Client: This site on the MoaD/ThiS family protein from Thermogladius mixes exposed hydrophobic side chains with acidic and basic ones. How can an antibody Fv cover the greasy surface while satisfying the charges around it?

The target is: MLEVYIKAYGVLGDYVREGRYTFREGVTVRELVETLVPLEVRRRFSIVVFVNDEPAPESRVVYNGDRVVLLPPSSGG

The starting Fv is: VH: EVQLVESGGGLVQPGGSLRLSCAASGFTFSRYGMNWVRQAPGKGLEWVSYISSDGSVIYYADSVKGRFTISRDNAKNSLYLQMNSLRAEDTAVYYCARLSLFPWSGDDDDGGNYWGQGTLVTVSS VL: DIVMTQSPLSLPVTPGEPASISCRSSQSLLLYPDVHLLDWYLQKPGQSPQLLIYLADNRFSGVPDRFSGSGSGTDFTLKISRVEAEDVGVYYCMQRGKPITFGQGTRLEIK

Co-folded model of the target and the binder:
């Protein structure tokens, strides 16, 4: 099990509470987002992810102690 | 506690070379991008270079492109700046910095923004 | 490169009075809704720079509440509601684009 720090900005903050979350070893950014963000929100907004201050692709593996930031797109949609 | 310690500064003639080092401790160095920032005596801050956590993304200020090379050794928790073809305008204090995009207040040691004490490079004949 | 322009460059202030520093960028610093890639640093005499405000309006841990940041797009402001002697130094705005660039600095002095 790994512990990950998660913070969501903008409208995503209404759906994802800031804090520490636990995931299985080998979880990817895509799987993390699918776990945290309801489907209806993911259909409305493209979600940009940073891991440890770097842009992270969906295939990026997340490790214990990582700091993950979720951002909506710059334009509403 | 997080520490960033620069070394390798000194006096060098124009056209010469120096290699700066930065030793990191107190955080998981391999997980974060790193920066060099310089400050000429009595002048403002100037960003110099960035390297991503795995070294795959590198940026340079226009003033140093082609002369400076940033690198890192994650096994040794070390950041480097190879400076070639040095000019008088490269005279500055050089800082090693972790510049967090999303600093997390009141959190663990990995949430901060950190600067070293700097190392002086003087380029003079 | 994104050019950051600060004003004033020199700011003499009477202790206890407010101070305001402006920073203008040559391009919008908006990354996402309500997220602007603009930080404020203070460099006190003889020290390395220290973070005051991140992402335009977020006060960093341990920074007194007399400091506040505001602005959007290309125009940003750092305010100090009541200047104290320990606030002396050079203030820089910094944008986090590609590449990172700093403003020229504003030297705050007690008069």
């Amino acid at each position: 099990m790994l512990e990950v720090y998660i913070k969501a900005y903008g409208v995503l903050g209404d759906y994802v509470r800031e804090g520490r979350y636990t995931f299985r070893e080998g979880v990817t950014v895509r799987e993390l987002v699918e776990t945290l963000v309801p489907l209806e929100v993911r259909r409305r907004f493209s979600i940009v992810v940073f891991v440890n201050d770097e842009p992270a692709p969906e295939s990026r593996v997340v490790y214990n102690g990582d700091r993950v930031v979720l951002l909506p797109p710059s334009s509403g949609g | 506690e997080v520490q960033l310690v620069e070394s390798g500064g000194g006096l060098v003639q124009p056209g010469g070379s120096l290699r700066l080092s930065c030793a990191a401790s107190g955080f998981t160095f391999s997980r974060y991008g790193m920066n060099w920032v310089r400050q000429a005596p009595g002048k403002g801050l100037e960003w110099v270079s960035y390297i991503s956590s795995d070294g795959s993304v590198i940026y340079y200020a226009d003033s140093v492109k082609g002369r400076f090379t940033i690198s890192r050794d994650n096994a040794k928790n070390s950041l480097y700046l190879q400076m070639n073809s040095l000019r008088a305008e490269d005279t500055a204090v050089y800082y090693c910095a972790r510049l967090s995009l999303f600093p997390w207040s009141g959190d663990d040691d990995d949430g901060g923004n950190y600067w070293g004490q700097g190392t002086l490079v003087t380029v003079s004949s | 490169d994104i050019v950051m322009t600060q004003s004033p460059l020199s700011l003499p202030v009477t202790p206890g009075e407010p101070a305001s520093i402006s920073c203008r960028s040559s391009q919008s610093l908006l990354l996402y809704p309500d997220v602007h890639l603009l930080d404020w640093y203070l460099q006190k005499p003889g020290q390395s720079p220290q973070l005051l405000i991140y992402l335009a309006d977020n006060r960093f841990s341990g920074v007194p509440d007399r400091f506040s940041g505001s602005g959007s797009g290309t125009d940003f402001t750092l305010k100090i509601s009541r200047v104290e002697a320990e606030d002396v130094g050079v203030y820089y705005c910094m944008q986090r684009g590609k590449p990172i660039t700093f403003g020229q600095g504003t030297r705050l002095e007690i008069k």

Consultant: The structures here, and every verdict on whether binding rises, falls or holds, are computed rather than measured. Numbering is sequential along each chain. Binder residues are marked heavy or light, and the rest are the target's. Each variant is compared with its parent, the best design so far.

Client: What about heavy D107Q with light L55F?

Consultant: Heavy Asp107 grazes Arg20, and light Leu55 rests against Tyr9. The variant ranks lower. The glutamine reaches Tyr5 and the phenylalanine stays on Tyr9, but heavy Tyr50 loses its hydrogen bond to Glu54, a possible cause.

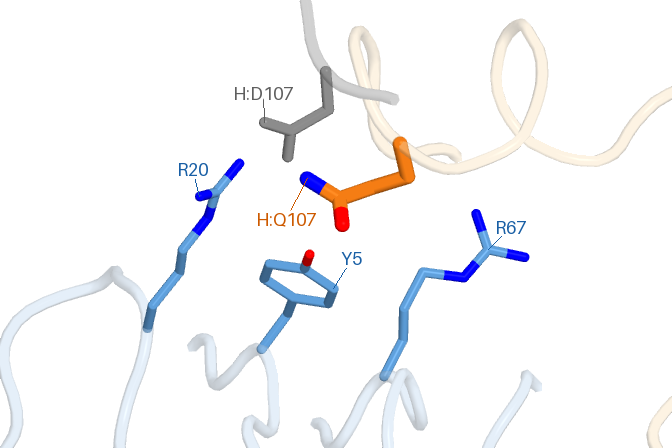
Heavy D107Q is shown with the old side chain gray, the new one orange, and target Tyr5, Arg20 and Arg67 blue. The close-ups each come from a single predicted structure, whose polar contacts are dashed; some don't hold up in repeat predictions, and the text doesn't count them.

Client: And heavy G33Y/W104Q?

Consultant: The glycine's backbone hydrogen-bonds to Glu54, while the tryptophan lies against Tyr5 and Arg67. The pair is predicted to weaken binding greatly. No reliable pose emerges, so crowding and lost aromatic packing are only guesses.

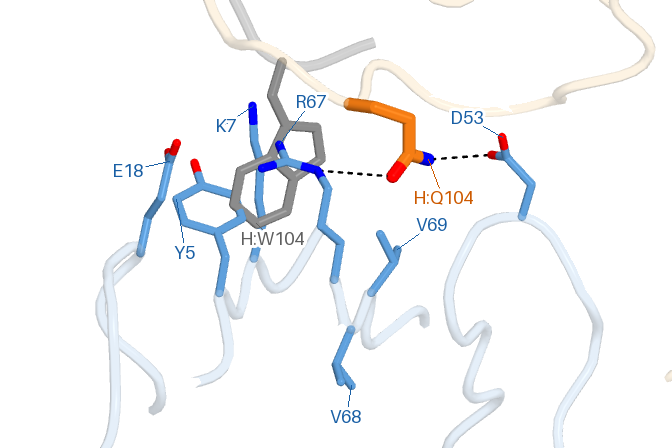
Heavy W104Q is shown with Tyr5, Lys7, Arg67 and Val69.

Client: What does light Y32F do?

Consultant: The tyrosine covers Val48, Leu71, Pro72 and Pro73. The variant ranks about level. Phenylalanine touches Val48, Leu71 and Ser74, suggesting the hydroxyl is dispensable.

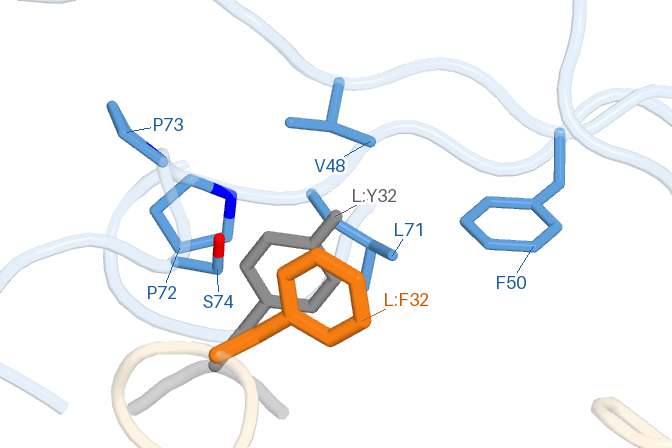
Light Y32F appears with Val48, Leu71, Pro72 and Pro73.

Client: Heavy L101H?

Consultant: The leucine packs against Phe50 and Asp53, and its backbone bonds to Asp53. This scores far below the parent. Histidine keeps the backbone bond but loses the packing, probably because its polar ring suits Phe50 poorly.

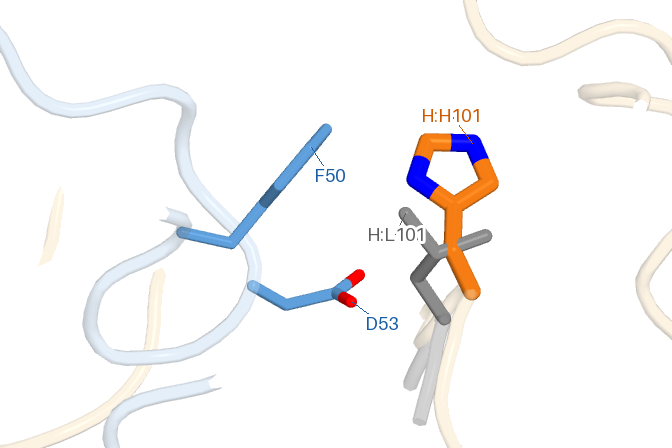
Heavy L101H appears with Phe50 and Asp53.

Client: Suppose heavy Y32A/S52F/S53R comes with light Y32G.

Consultant: Heavy Tyr32 touches Asn52, heavy Ser52 grazes Glu54, and heavy Ser53 bonds to Glu54. Light Tyr32 covers the patch around Leu71. The result is expected to be a much weaker binder. It has no dependable pose, and no single substitution can be blamed.

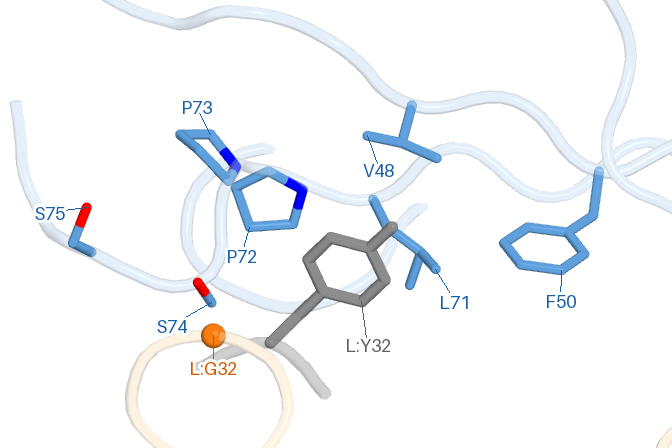
Light Y32G is laid onto the parent's pose, with Val48, Phe50 and Leu71.

Client: How does light P33T fare?

Consultant: The proline leans on Ser74. Predicted binding is essentially unchanged. Threonine hydrogen-bonds to the Pro73 backbone, apparently an even trade.

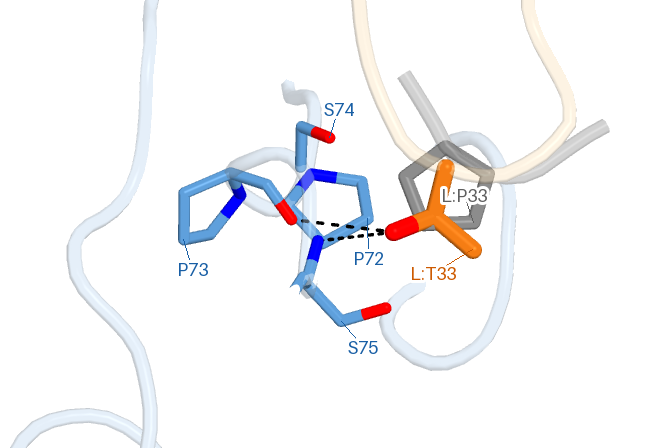
Light P33T is shown with Pro73 and Ser74.

Client: And heavy S53G?

Consultant: The serine bonds to Glu54 through both backbone and side chain. The variant ranks lower. Glycine makes no lasting contact, the pose shifts, and light Val35 and light Leu55 leave Tyr9. The serine may help position the whole Fv.

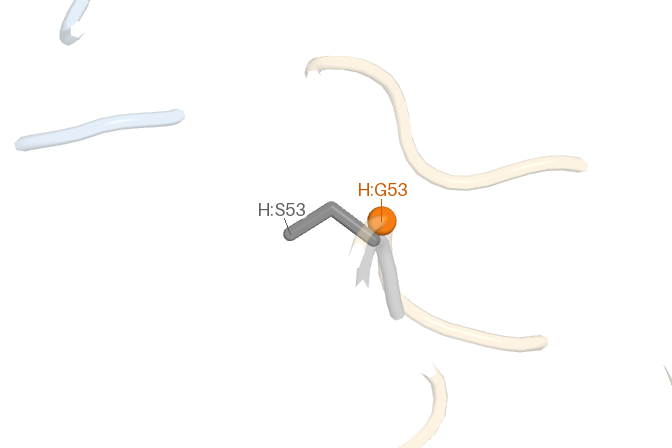
Heavy S53G is shown with the old binder laid onto the new pose.

Client: Light P33A?

Consultant: This again replaces the proline on Ser74, and it scores alongside the parent. Alanine only skims Pro72, Pro73 and Ser74, so the proline's packing seems to matter little.

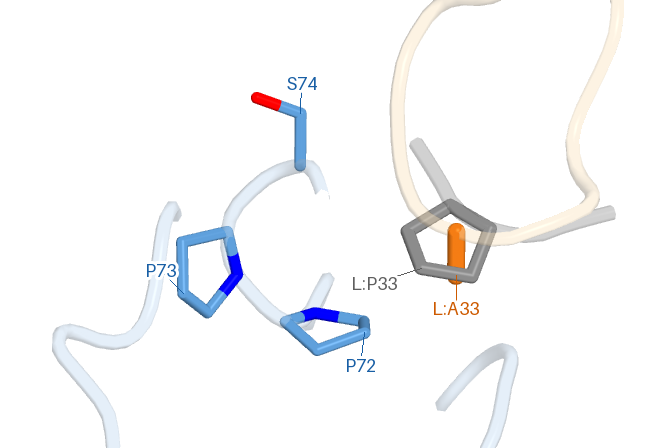
Light P33A appears with Pro72, Pro73 and Ser74.

Client: What about heavy R31K/Y32N?

Consultant: Both old residues touch Asn52, and the arginine also bonds to the Asn64 backbone and forms a salt bridge with Asp66. The pair is predicted to strengthen binding, and this becomes the parent. Lysine keeps both polar links, while asparagine adds a hydrogen bond to Arg67. That may outweigh the lost bond between heavy Tyr50 and Glu54, though neither substitution is isolated.

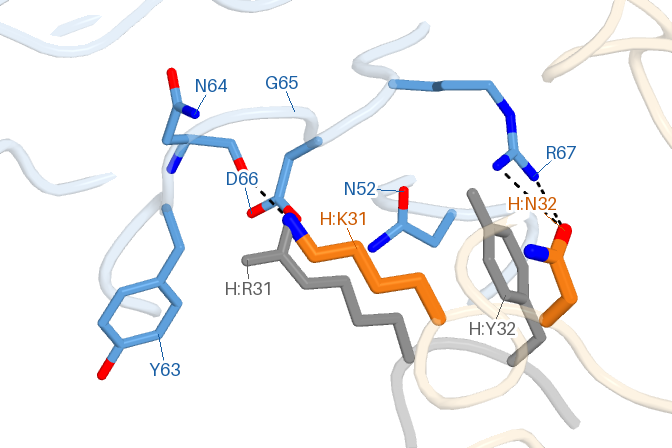
Heavy R31K/Y32N appears with Asn52, Asn64, Asp66 and Arg67.

Client: And heavy W104F?

Consultant: In this parent the tryptophan packs only against Tyr5. The variant ranks higher and is carried forward. Phenylalanine contacts Tyr5, Ile6, Lys7, Arg67 and Val69. The smaller ring seems to settle better against the strands, even though heavy Asp108 loses its salt bridge to Arg20.

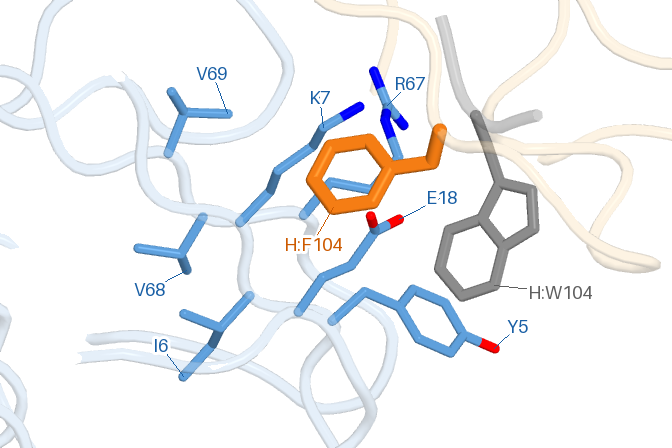
Heavy W104F is shown with Tyr5, Ile6, Lys7, Arg67 and Val69.

Client: Heavy S53T?

Consultant: The serine still hydrogen-bonds to Glu54. The ranking hardly moves. Threonine keeps those bonds and adds some packing, so it probably does the same job.

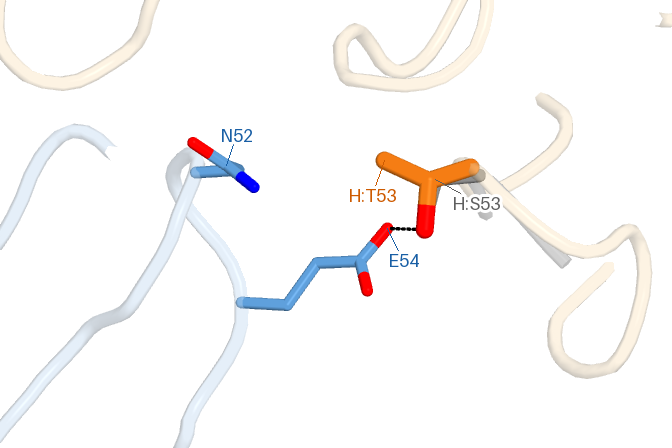
Heavy S53T appears with Asn52 and Glu54.

Client: What of heavy S53Y/G106D with light Y32A/P33E?

Consultant: Heavy Ser53 holds Glu54, and heavy Gly106 has no stable contact. Light Tyr32 spans Val48, Phe50 and Leu71 through Ser74, while light Pro33 touches Pro72. The variant scores above the parent, and all four substitutions are kept.

Heavy Tyr53 lies against Asn52 and Glu54 and bonds to Arg60, heavy Tyr50 regains Glu54, and heavy Asp106 brushes Glu18 and Arg20. Light Ala32 and light Glu33 touch Pro72, the latter also bonding to Pro73 backbone to backbone. The new hydrogen bonds may repay the lost light-chain ring, but the credit belongs to the set.

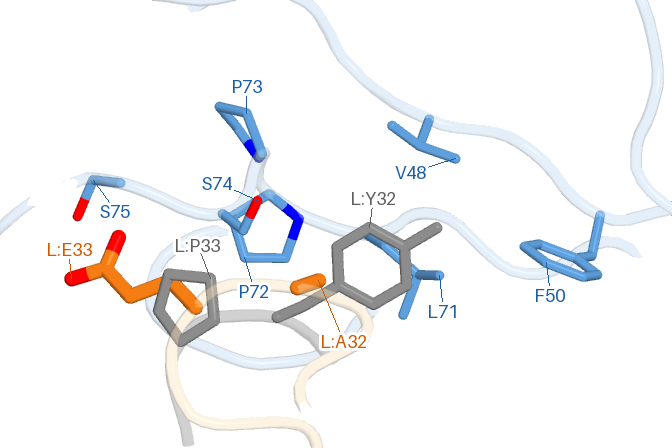
Light Y32A/P33E is shown with Leu71, Pro72, Pro73 and Ser74.

Client: How about heavy V57E?

Consultant: The valine only grazes Glu54. The substitution is predicted to weaken binding sharply. Glutamate finds no steady partner, the pose moves, and heavy Lys31 loses its links to Asn64, Asp66 and Arg67. Repulsion from Glu54 is a plausible trigger, and new contacts elsewhere apparently cannot compensate.

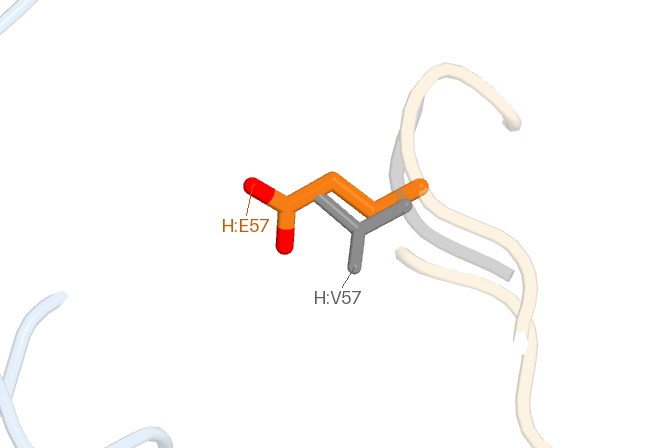
Heavy V57E is shown with the old binder overlaid on the new pose.

Client: Heavy P103F?

Consultant: The proline's backbone bonds to Lys7. The variant ranks lower. Phenylalanine keeps that bond, so the contacts don't explain the drop. Proline's stiffness may help shape the loop.

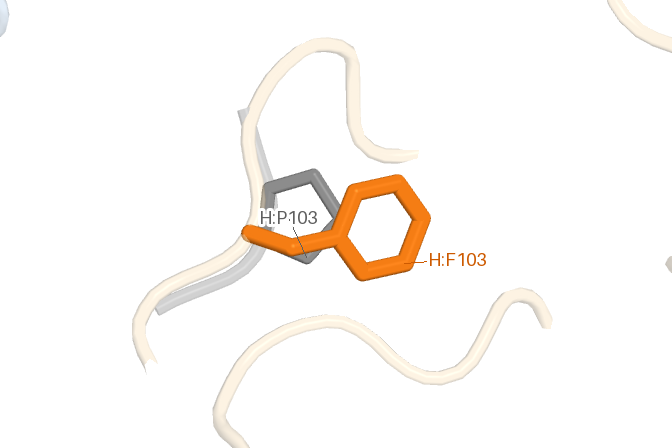
Heavy P103F is shown in close-up.

Client: And heavy F102E/F104Y/S105A with light V35F?

Consultant: Heavy Phe102 sits among Tyr9, Phe50, Val69 and Leu71, and heavy Phe104 covers the patch around Tyr5. Heavy Ser105 bonds to Glu18, and light Val35 touches Tyr9 and Leu71. This scores far below the parent, with no trustworthy pose. Placing a charge in the hydrophobic cluster is a likely cost, but the other substitutions may contribute.

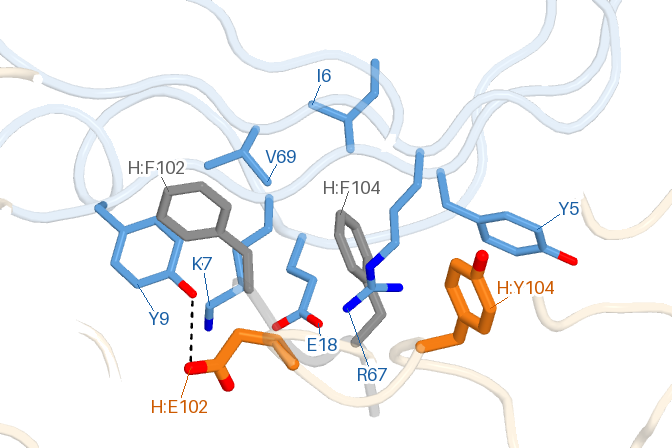
Heavy F102E/F104Y appears with Tyr5, Lys7, Tyr9 and Val69.

Client: What does heavy G33S/S105D do?

Consultant: The glycine now has no persistent contact, while the serine bonds to Glu18 through backbone and side chain. The variant is expected to be a weaker binder. Heavy Ser33 bonds to Asp53, and heavy Asp105 pairs with Lys7 but sits close to Glu18. Trading hydrogen bonds for repulsion may outweigh both gains.

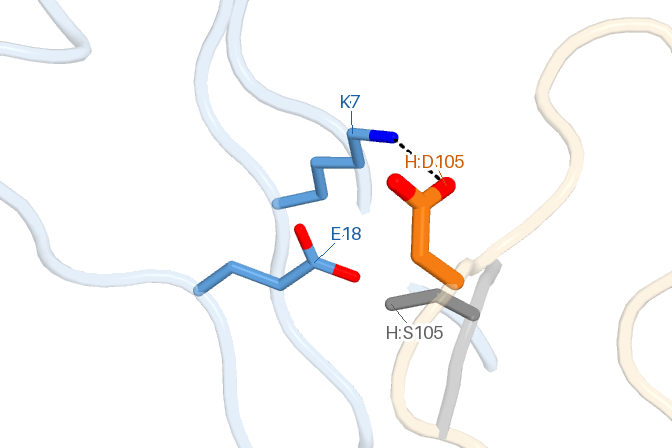
Heavy S105D is shown with Lys7 and Glu18.

Client: Heavy Y53I?

Consultant: The tyrosine engages Asn52, Glu54 and Arg60. Replacing it is predicted to weaken binding. Isoleucine retains only Glu54, which heavy Tyr50 and heavy Ser52 both lose. The tyrosine's reach and hydroxyl seem to support this polar network.

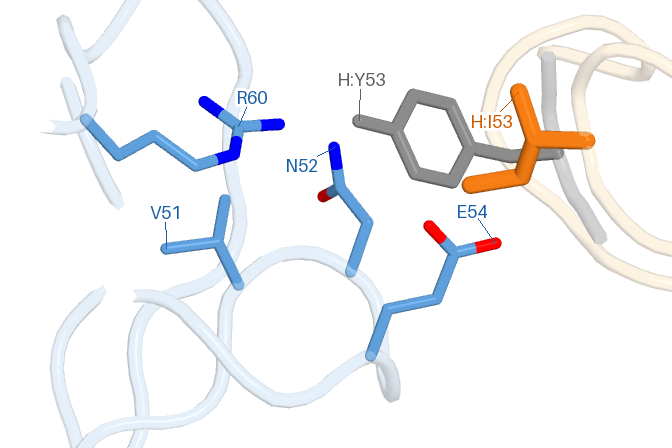
Heavy Y53I appears with Asn52, Glu54 and Arg60.

Client: And heavy S52P/D106Y with light L31F/L55P?

Consultant: Heavy Ser52 touches Glu54, and heavy Asp106 skims Glu18 and Arg20. Light Leu31 lies on Phe50 and Leu71, and light Leu55 on Tyr9. The variant ranks far lower. Light Phe31 keeps its partners, but both prolines scarcely reach theirs. Heavy Tyr106 meets Glu18 and the Gly19 backbone, while heavy Ser105 loses its Glu18 bonds. That loss, or backbone strain from the prolines, could be responsible.

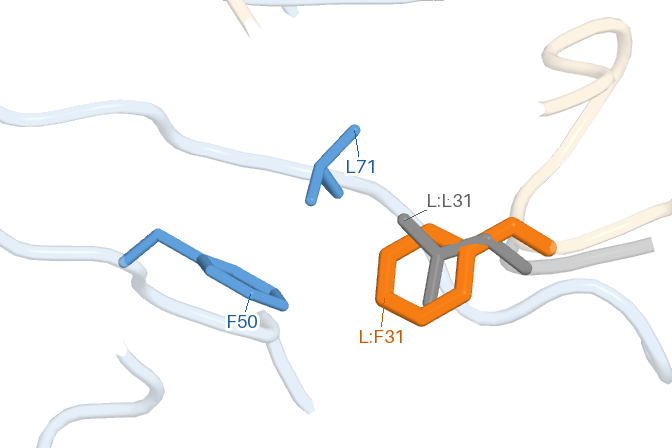
Light L31F is shown with Phe50 and Leu71.

Client: Which design comes out best overall?

Consultant: The one carrying heavy R31K/Y32N/S53Y/W104F/G106D and light Y32A/P33E. It ranks far above the start, with a confidently predicted interface.

Its sequence is: VH: EVQLVESGGGLVQPGGSLRLSCAASGFTFSKNGMNWVRQAPGKGLEWVSYISYDGSVIYYADSVKGRFTISRDNAKNSLYLQMNSLRAEDTAVYYCARLSLFPFSDDDDDGGNYWGQGTLVTVSS VL: DIVMTQSPLSLPVTPGEPASISCRSSQSLLLAEDVHLLDWYLQKPGQSPQLLIYLADNRFSGVPDRFSGSGSGTDFTLKISRVEAEDVGVYYCMQRGKPITFGQGTRLEIK

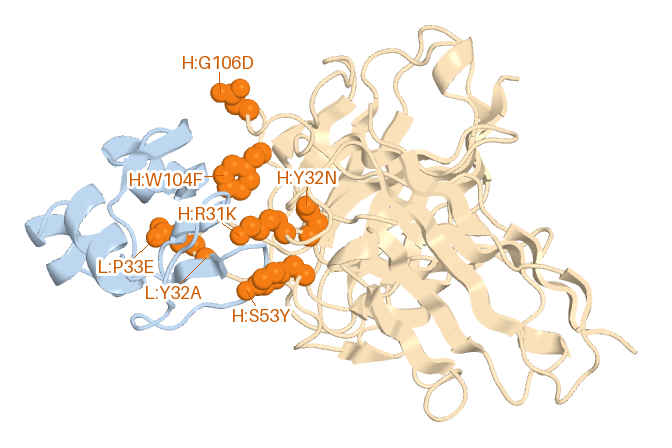
The final complex shows the target pale blue, the binder pale orange, and side chains that differ from the start as orange spheres.

Client: So what does this target want from a binder?

Consultant: The predictions favor a hydrophobic center: heavy Leu101 on Phe50, heavy Phe102 among Tyr9, Phe50, Val69 and Leu71, and phenylalanine rather than tryptophan at heavy 104. Light Leu31, light Val35 and light Leu55 extend that cover, and proline is preferred to phenylalanine at heavy 103.

Around it, they favor matched polar partners: a positive charge at heavy 31 for Asp66, heavy Asn32 for Arg67, heavy Ser105 for Glu18, and a hydroxyl-bearing residue at heavy 53 beside Glu54, with tyrosine also reaching Arg60. Light 32 and 33 appear more tolerant.

They disfavor polar replacements in the center, and acids near Glu54 or Glu18 at heavy 57 and 105. New prolines at contact positions also look risky, though any lesson drawn from combined substitutions is less certain.